An antibody Fv against TsaE

The surface this antibody covered on TsaE, a tRNA threonylcarbamoyladenosine biosynthesis protein from Bacteroidota, was a patch of loops bordered by helices, where exposed prolines, a histidine and a tyrosine lay among charged side chains.

The target sequence was: MNITVNNLQELDTAARQILSNFPNDRIFLLYGDMGAGKTTLVNSFCRVLEVPDSTSSPTFSIVNEYSSPHGPIYHFDFYRLKHEEEALDMGYEDYFYTDAYCFVEWPEKISNLLPEKSRRITLTVVSPSSRTILVK

The starting Fv was: VH: QVQLVQSGAEVKKPGASVKVSCKGSGYTFTGYWLHWVRQAPGQRLEWIGEISPFFEKAKYNQKFKGRVTLTVDISASTAYMELSSLRSEDTAVYYCARALQQNYGVFAIWGQGTLVTVSS VL: DVVMTQSPLSLPVTPGEPASISCRSSQSLRYSRRGYRLNWYLQKPGQSPQLLIYGASKRASGVPDRFSGSGSGTDFTLKISRVEAEDVGVYYCMQGLETPYTFGQGTKVEIK

Predicted starting complex, target first:
Amino acid sequence: MNITVNNLQELDTAARQILSNFPNDRIFLLYGDMGAGKTTLVNSFCRVLEVPDSTSSPTFSIVNEYSSPHGPIYHFDFYRLKHEEEALDMGYEDYFYTDAYCFVEWPEKISNLLPEKSRRITLTVVSPSSRTILVK
Amino acid sequence: QVQLVQSGAEVKKPGASVKVSCKGSGYTFTGYWLHWVRQAPGQRLEWIGEISPFFEKAKYNQKFKGRVTLTVDISASTAYMELSSLRSEDTAVYYCARALQQNYGVFAIWGQGTLVTVSS
Amino acid sequence: DVVMTQSPLSLPVTPGEPASISCRSSQSLRYSRRGYRLNWYLQKPGQSPQLLIYGASKRASGVPDRFSGSGSGTDFTLKISRVEAEDVGVYYCMQGLETPYTFGQGTKVEIK
């Protein structure tokens, strides 16, 4: 699945398409450079899943939990992880294996701990206002 | 209280179609997956398919290839299963079941069942 | 498709005695290091199925603690520590790992 988006409204549309085309997937791994729009895409997923306003990257914790009509949603940001053993210490498996939606930024920080059953999303900057979203 | 209430029993001839309804109440209809399962007399339970009411997306057991259609009417909190080209071996009790919100392969709430009889 | 095989298929029991039902899958039901997508249902006479156990060992809400589930990989067991008259019916295991979801043949539990 390959989507080009040119604004936030198209990003929300793309988020809905991704979730509806993979309705049995719960763990979404977001790859891309700093500033590629990973946190913005997580916000779009949360809007589609009817999470109330005010989602942000978990800069002071590794994971944020959001309430939704579809159950809890977990937003991980592993950017500041020094060692993947820190994910074990915080109990990442208690989130990944509950069928709750998990949106994971910087999954390469825990590459040896990633579940086999996950959906990979790569954001690539095309221009200042445009991104390509590759879903594998 | 959470309930799934199905339409009444049906008698059909071979080659006809049947549409069974399943109305959910006491919960947010779009927050849970729905499944359809059948049980022929003396046989094991058999999964027919699933639907996400929120995304209106269905997935089917390939055994029913092209004969089953799952739909929802969100405003009525009602799911439908339509089975076409009926045969005598389609005689069964048809159940709808609601999944857990987390772990949607677990059928926590079941409808009362709908007997569909296919006879000449 | 994942094949689910139960034994025994018929289980006459004496009230107050333990009972045990085995379920085997044709492939591993593991979804995590400790988690399995194996469920148990009871269908009492004339009723719809009701969930007893999910995740191989987790009791559903309202299920008495005389019911317990165990197992790993491909081999799973449902135990009833002391059978009561209300426990009669057909017990089904089900795998919830891959579609199509599949059930065992059922084990009919009845009073001797």

Every structure and binding outcome here came from computation, and none was measured. We will mark the binder's heavy and light chains H: and L:, leave target residues unprefixed, and number each chain sequentially.

At the start, CDR-H1 and CDR-H2 lay over the stretch from Leu19 to Asn24 and reached His70. CDR-H3 spanned the loops around Asn24, His70 and Asp99, while CDR-L1 met Glu93, Tyr97 and Asp99. Each trial edited the best design so far, which we will call the parent.

Trial 1. L:G35H gave a side chain to a CDR-L1 glycine that had no steady target contact. According to the prediction, the binder held the target about as well as before, so the parent stayed. L:His35 rested against Tyr97, but L:Tyr31 lost its hydrogen bond to that residue's backbone, perhaps offsetting the gain.

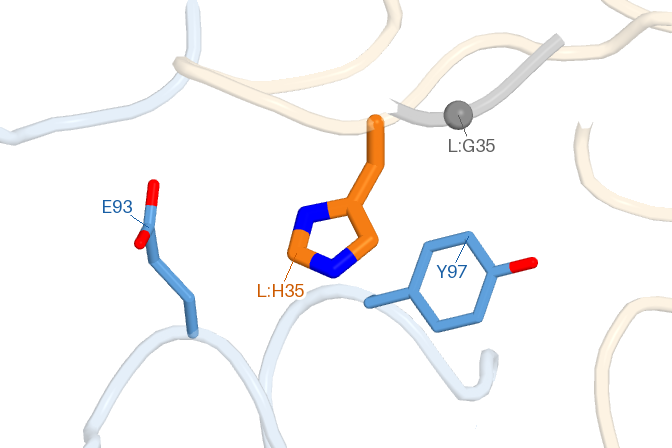
L:G35H is shown beside Glu93 and Tyr97, with the old residue gray, the new one orange and the target's residues blue. Throughout, dashed lines are the polar contacts of just the one model drawn; the text follows the consensus of the predictions, so the two can differ.

Trial 2. H:Y104H + L:Y31W + L:R37L changed a tyrosine touching Asn24, Arg26 and Asp99, a tyrosine on Tyr97, and an arginine salt-bridged to Asp99. Predicted affinity was severely compromised, and the edits were dropped. No reliable binding arrangement emerged. Leucine could not have kept the salt bridge, but any of the three edits may have contributed.

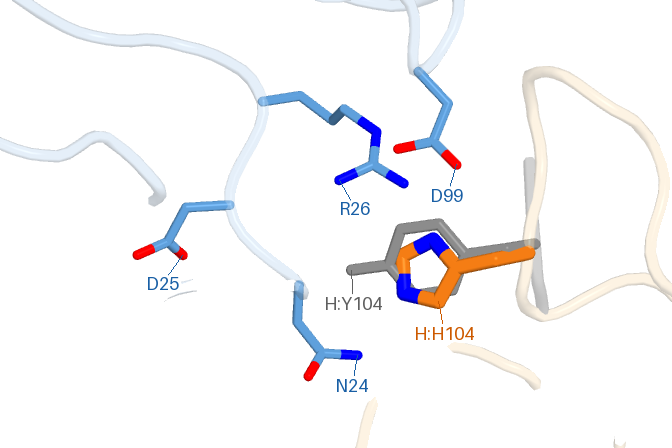
H:Y104H is shown with the target's Asn24, Asp25, Arg26 and Asp99.

Trial 3. H:G31D + L:R37N replaced a CDR-H1 glycine that grazed Pro69 and His70, along with the arginine paired with Asp99. The predicted outcome was a steep decline in binding, so the parent stayed. The variant could not be placed with confidence. Having lost L:Arg37 twice, we could suspect that its salt bridge mattered, though neither trial isolated it.

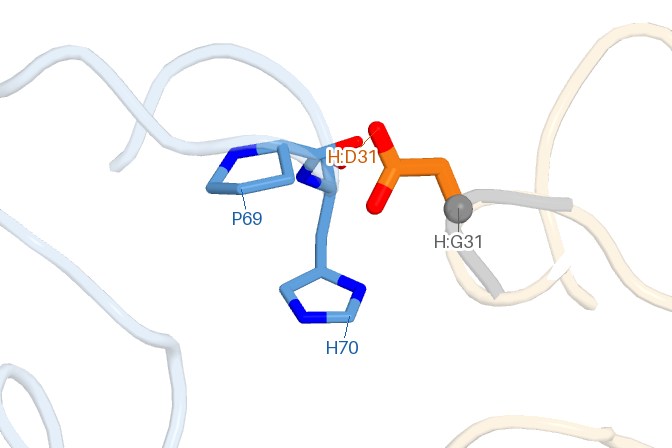
H:G31D is shown near Pro69 and His70, with the variant laid onto the parent's pose.

Trial 4. H:Q101E altered a CDR-H3 glutamine that hydrogen-bonded to the Pro69 backbone and lay against His70 and Gly71. This binder was predicted to underperform the parent by far and was set aside. Its position on the target was uncertain. Glutamate has nearly glutamine's shape, so the likely cost was putting a negative charge where an amide could donate a hydrogen bond to a backbone carbonyl.

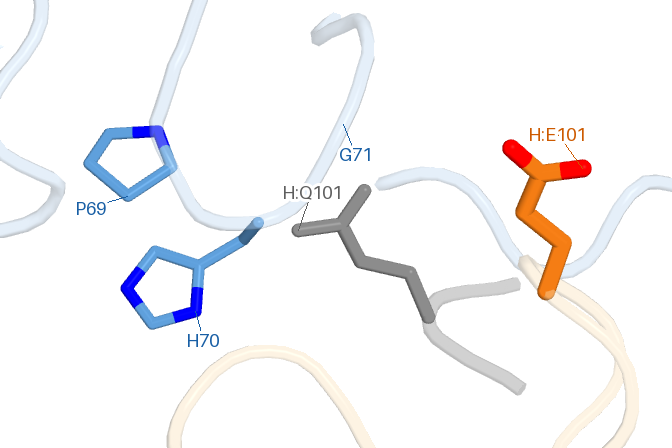
H:Q101E is shown with the target's Pro69, His70 and Gly71.

Trial 5. H:W33I exchanged the CDR-H1 tryptophan resting on Pro23 for a branched aliphatic residue. In the prediction, the Fv ended up binding far worse, and the edit was discarded. No dependable complex was found. Proline sits well against a flat aromatic face, and isoleucine's hydrophobicity was probably no substitute.

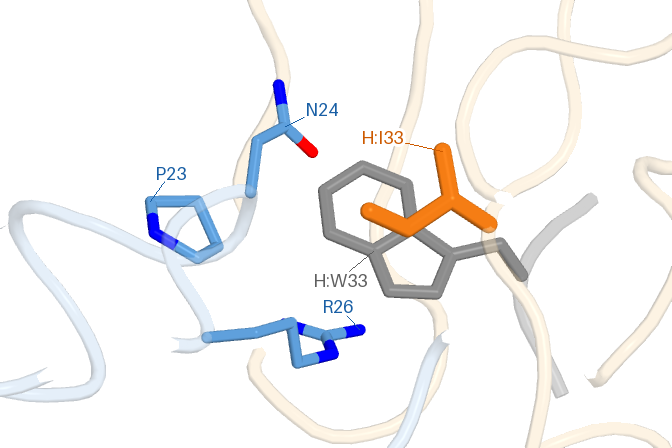
H:W33I is shown with the target's Pro23, Asn24 and Arg26.

Trial 6. L:Y31I + L:G35H replaced the tyrosine that touched Tyr97 and bonded to its backbone, plus the nearby glycine with no steady contact. For predicted binding, the pair was beneficial, and this design became the parent. Both new side chains leaned on Tyr97. H:Gln102 gained a hydrogen bond to the His70 backbone, while H:Asn103 lost its backbone bond to Asp99. Since the histidine alone had been neutral, isoleucine apparently made the difference, perhaps by sharing Tyr97 with it more comfortably.

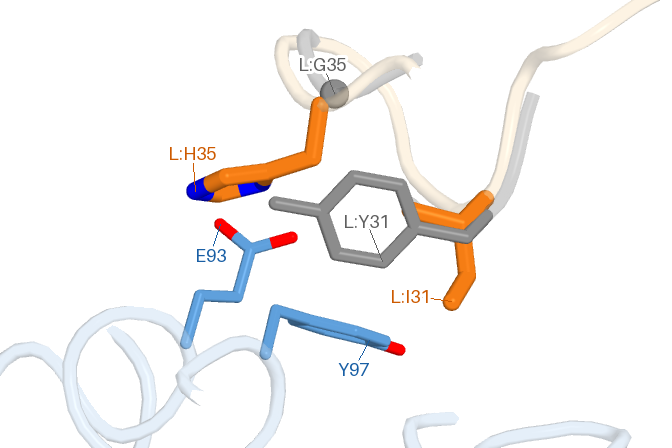
L:Y31I + L:G35H is shown with the target's Glu93 and Tyr97.

Trial 7. H:F54N put a small amide in place of the CDR-H2 ring lying against the target's Glu50 and His70. According to the prediction, this made the binder much worse at holding the target, so phenylalanine stayed. The variant had no trustworthy placement. Asparagine presumably could not supply the ring's broad packing surface.

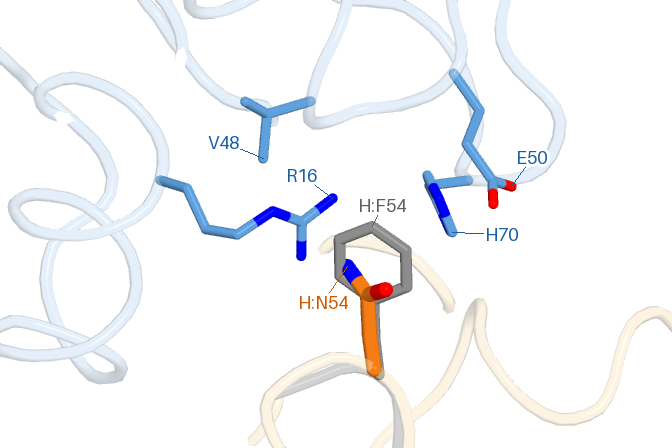
H:F54N is shown with the target's Arg16, Val48, Glu50 and His70.

Trial 8. H:G31V + H:F54P + H:Q102F changed the glycine near Pro69 and His70, that same CDR-H2 ring, and a CDR-H3 glutamine that touched Pro72, Asp99 and Ala100 and bonded to the His70 and Ala100 backbones. Computed affinity fell sharply, and nothing was kept. No clear interface could be modelled. Losing H:Phe54 might have been enough, so we learned little about the other two edits.

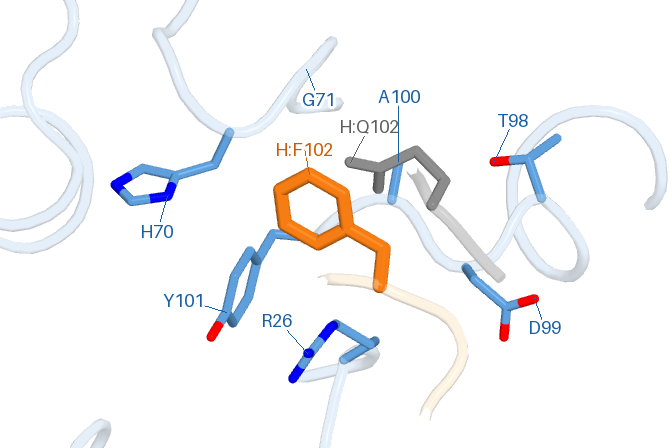
H:Q102F is shown with target residues including Arg26, His70, Asp99 and Ala100.

Trial 9. H:G31V + H:W33D + H:Q102K revisited that glycine and glutamine, together with the tryptophan on Pro23 and Asn24. The result was a large decline in predicted binding, and the parent stayed. H:Val31 met Pro69 and His70, but H:Asp33 only brushed the target, and H:Lys102, while touching His70, brought its positive charge near Arg26. Lost aromatic packing and charge repulsion were both plausible causes.

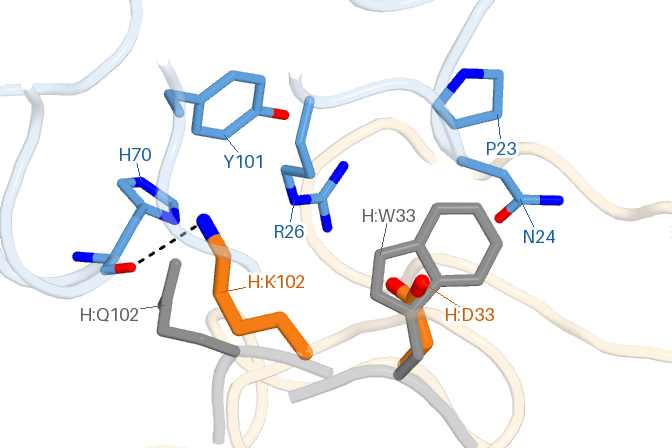
H:Q102K + H:W33D is shown near Pro23, Asn24, Arg26, His70 and Tyr101, with the parent laid onto the new pose.

Trial 10. L:S32G removed a CDR-L1 side chain that lay against Tyr97. This binder was predicted to outbind the parent and took its place. L:Gly32 only skimmed Glu93 and Tyr97, but over in CDR-H3, H:Gln102 traded its His70 hydrogen bond for one to Thr98, and H:Asn103 bonded to Thr98 backbone to backbone. Glycine's small size or flexibility may have let the neighbouring loops settle better.

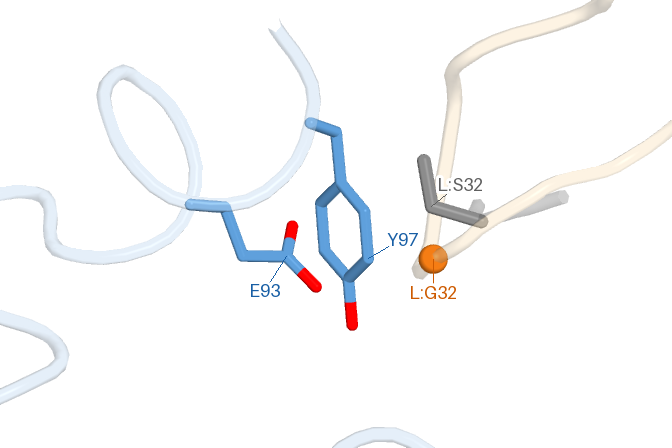
L:S32G is shown with the target's Glu93 and Tyr97.

Trial 11. H:Q102M replaced the glutamine that now touched Pro72, Thr98 and Ala100 and hydrogen-bonded to Thr98. The Fv ended up with about the same predicted binding, so glutamine stayed. Methionine covered those residues and Asp99 without the hydrogen bond, suggesting that packing by a flexible, uncharged side chain could serve equally well.

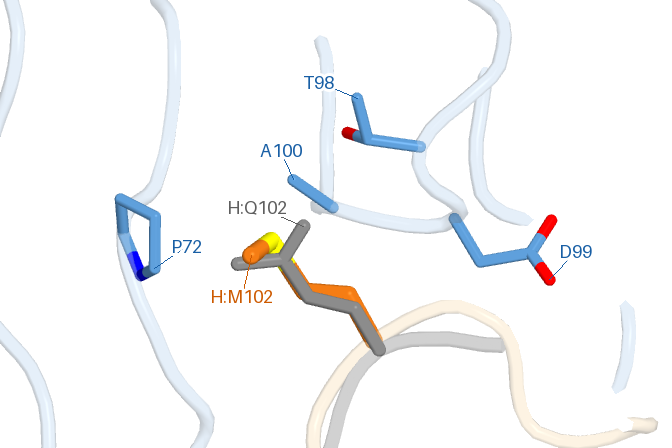
H:Q102M is shown with the target's Pro72, Thr98, Asp99 and Ala100.

Trial 12. L:G32Y placed a large ring where glycine had skimmed Glu93 and Tyr97. For modelled binding, the edit was harmful, and it was dropped. The tyrosine reached Tyr92, Glu93, Phe96 and Pro115, and hydrogen-bonded to Tyr92 and the Leu113 backbone. Neighbouring arginines gained polar contacts too. However, L:Ile31 left Tyr97 and L:Arg33 lost its backbone bond to Glu93, so the bulk may have pushed the loop out of a better position.

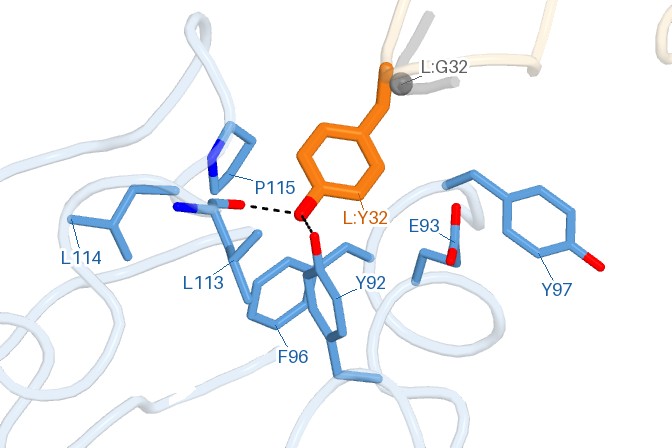
L:G32Y is shown with target residues including Tyr92, Glu93, Phe96, Tyr97, Leu113 and Pro115.

Trial 13. H:E50T + L:H35N + L:R37Y changed the CDR-H2 glutamate bonded to Asn24, the histidine on Tyr97 and the arginine paired with Asp99. According to the prediction, the binder held the target far less well, and the parent stayed. L:Asn35 still touched Tyr97, but the other two positions lost steady contact, and H:Gln101 let go of Pro69 and His70. The missing polar anchors probably mattered, although their effects could not be separated.

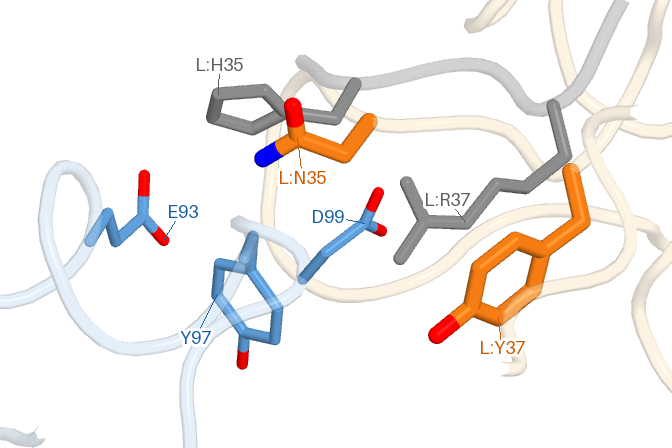
L:H35N + L:R37Y is shown with the target's Glu93, Tyr97 and Asp99.

Trial 14. H:S52Y + H:N103Y + L:I31Y replaced a CDR-H2 serine with no steady contact, an asparagine whose backbone bonded to Thr98 and Asp99, and the isoleucine on Tyr97. Predicted affinity improved, and all three edits entered the parent. H:Tyr52 lay against His70 and hydrogen-bonded to it, H:Tyr103 covered Thr98 and Asp99, and the restored L:Tyr31 touched Tyr97. Elsewhere, H:Phe55 reached Arg16 and L:Arg33 formed a salt bridge with Glu93, while H:Gln102 lost its Thr98 bond. The added hold on His70 was a plausible contributor, but no edit was tested alone.

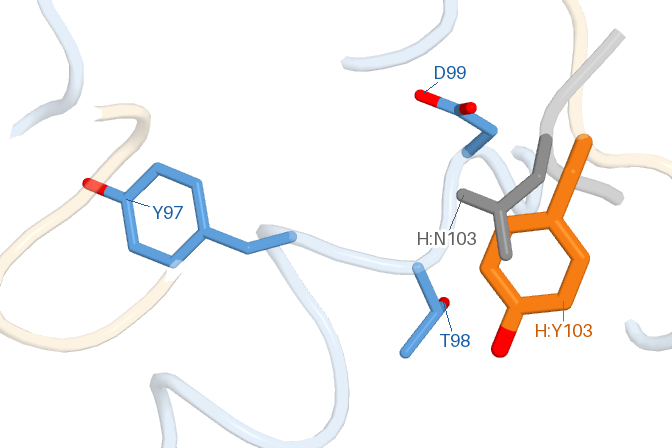
H:N103Y is shown with the target's Tyr97, Thr98 and Asp99.

Trial 15. H:W33F substituted a smaller ring for the tryptophan on Pro23 and Asn24. The computed outcome was an improvement in binding, and the edit was kept. Phenylalanine retained both contacts, while H:Gln101 gained a hydrogen bond to the Gly71 backbone and H:Phe55 left Arg16. Given the isoleucine result, this position seemed to need an aromatic face, with the smaller ring perhaps letting CDR-H3 fit more closely.

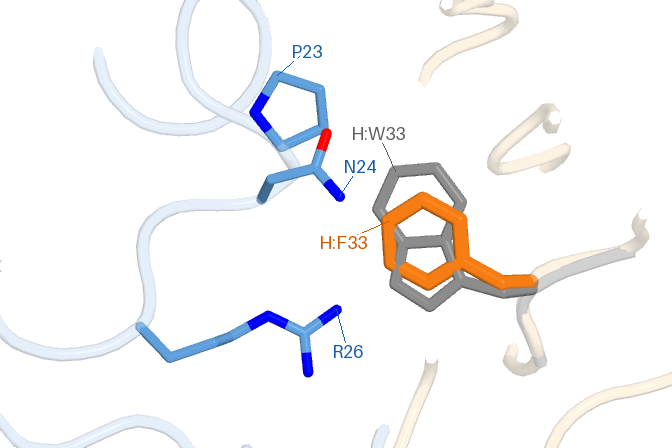
H:W33F is shown with the target's Pro23, Asn24 and Arg26.

Trial 16. H:Y104G + L:G32A removed a ring that lay on Asn24, Arg26 and Asp99 and bonded to Lys117 and the Asn24 backbone, and added a methyl to the glycine near Glu93 and Tyr97. This binder was predicted to underperform the parent and was not kept. H:Gly104 scarcely reached Asp99, L:Ala32 touched Tyr97, and H:Gln101 lost its Gly71 bond. Losing the tyrosine was the likelier cause, though alanine may have added to the cost.

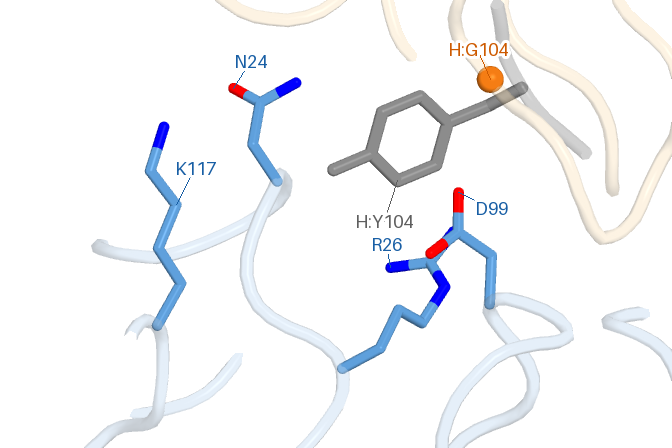
H:Y104G is shown with the target's Asn24, Arg26, Asp99 and Lys117.

Trial 17. H:Q102G stripped the side chain from a residue that touched Pro72 and bonded to Asp99 backbone to backbone. The Fv ended up binding worse in the prediction, so glutamine stayed. The backbone bond survived, but the Pro72 contact vanished, and H:Gln101 lost its His70 packing and Gly71 bond. Since methionine had been tolerated, a side chain here probably both filled space and steadied its neighbour.

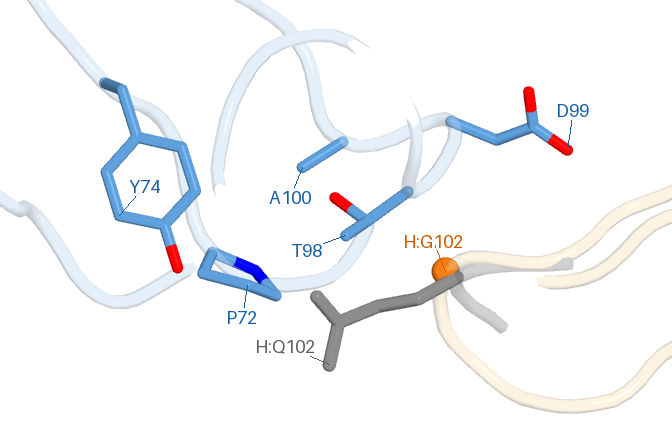
H:Q102G is shown with the target's Pro72, Tyr74, Thr98, Asp99 and Ala100.

The best design overall came from trial 15 and differed from the start by H:W33F + H:S52Y + H:N103Y + L:S32G + L:G35H. It was predicted to bind far better than the starting Fv, with a confidently modelled interface.

Its sequence was: VH: QVQLVQSGAEVKKPGASVKVSCKGSGYTFTGYFLHWVRQAPGQRLEWIGEIYPFFEKAKYNQKFKGRVTLTVDISASTAYMELSSLRSEDTAVYYCARALQQYYGVFAIWGQGTLVTVSS VL: DVVMTQSPLSLPVTPGEPASISCRSSQSLRYGRRHYRLNWYLQKPGQSPQLLIYGASKRASGVPDRFSGSGSGTDFTLKISRVEAEDVGVYYCMQGLETPYTFGQGTKVEIK

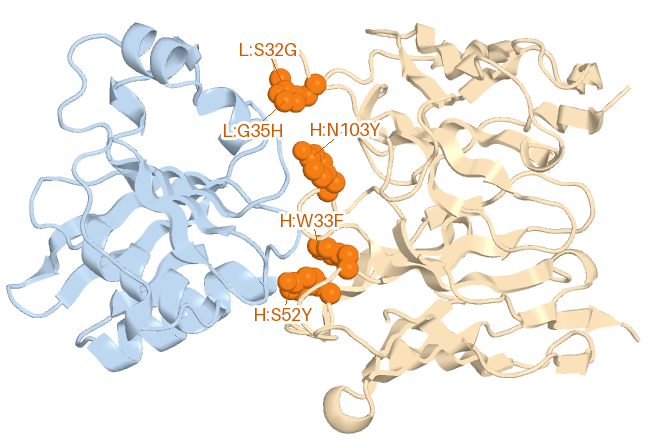
The whole final complex is shown with the target pale blue, the binder pale orange and the side chains that differ from the start as orange spheres.

So what did this target want from a binder? The predictions favored aromatic faces over its loops: phenylalanine at H:33 on Pro23, H:Phe54 beside His70, and probably H:Tyr104 reaching between Asn24 and Asp99. H:Tyr52 on His70 and H:Tyr103 on Thr98 were favored as part of a group. Around these rings, the preferred designs kept a neutral amide at H:101 for the backbone of Pro69 and Gly71, H:Glu50 for Asn24, and L:Arg33 and L:Arg37 for the acidic Glu93 and Asp99, although only the amide was tested alone. Glutamine or methionine suited H:102 beside Pro72, and glycine suited L:32, leaving L:Tyr31 and L:His35 to cover Tyr97.

The predictions argued against giving up the rings at H:33 and H:54, putting an acid at H:101, emptying H:102 or adding bulk at L:32, even when that bulk brought new contacts. With less certainty, because the edits came in groups, they also disfavored replacing L:Arg37 or bringing a positive charge near Arg26.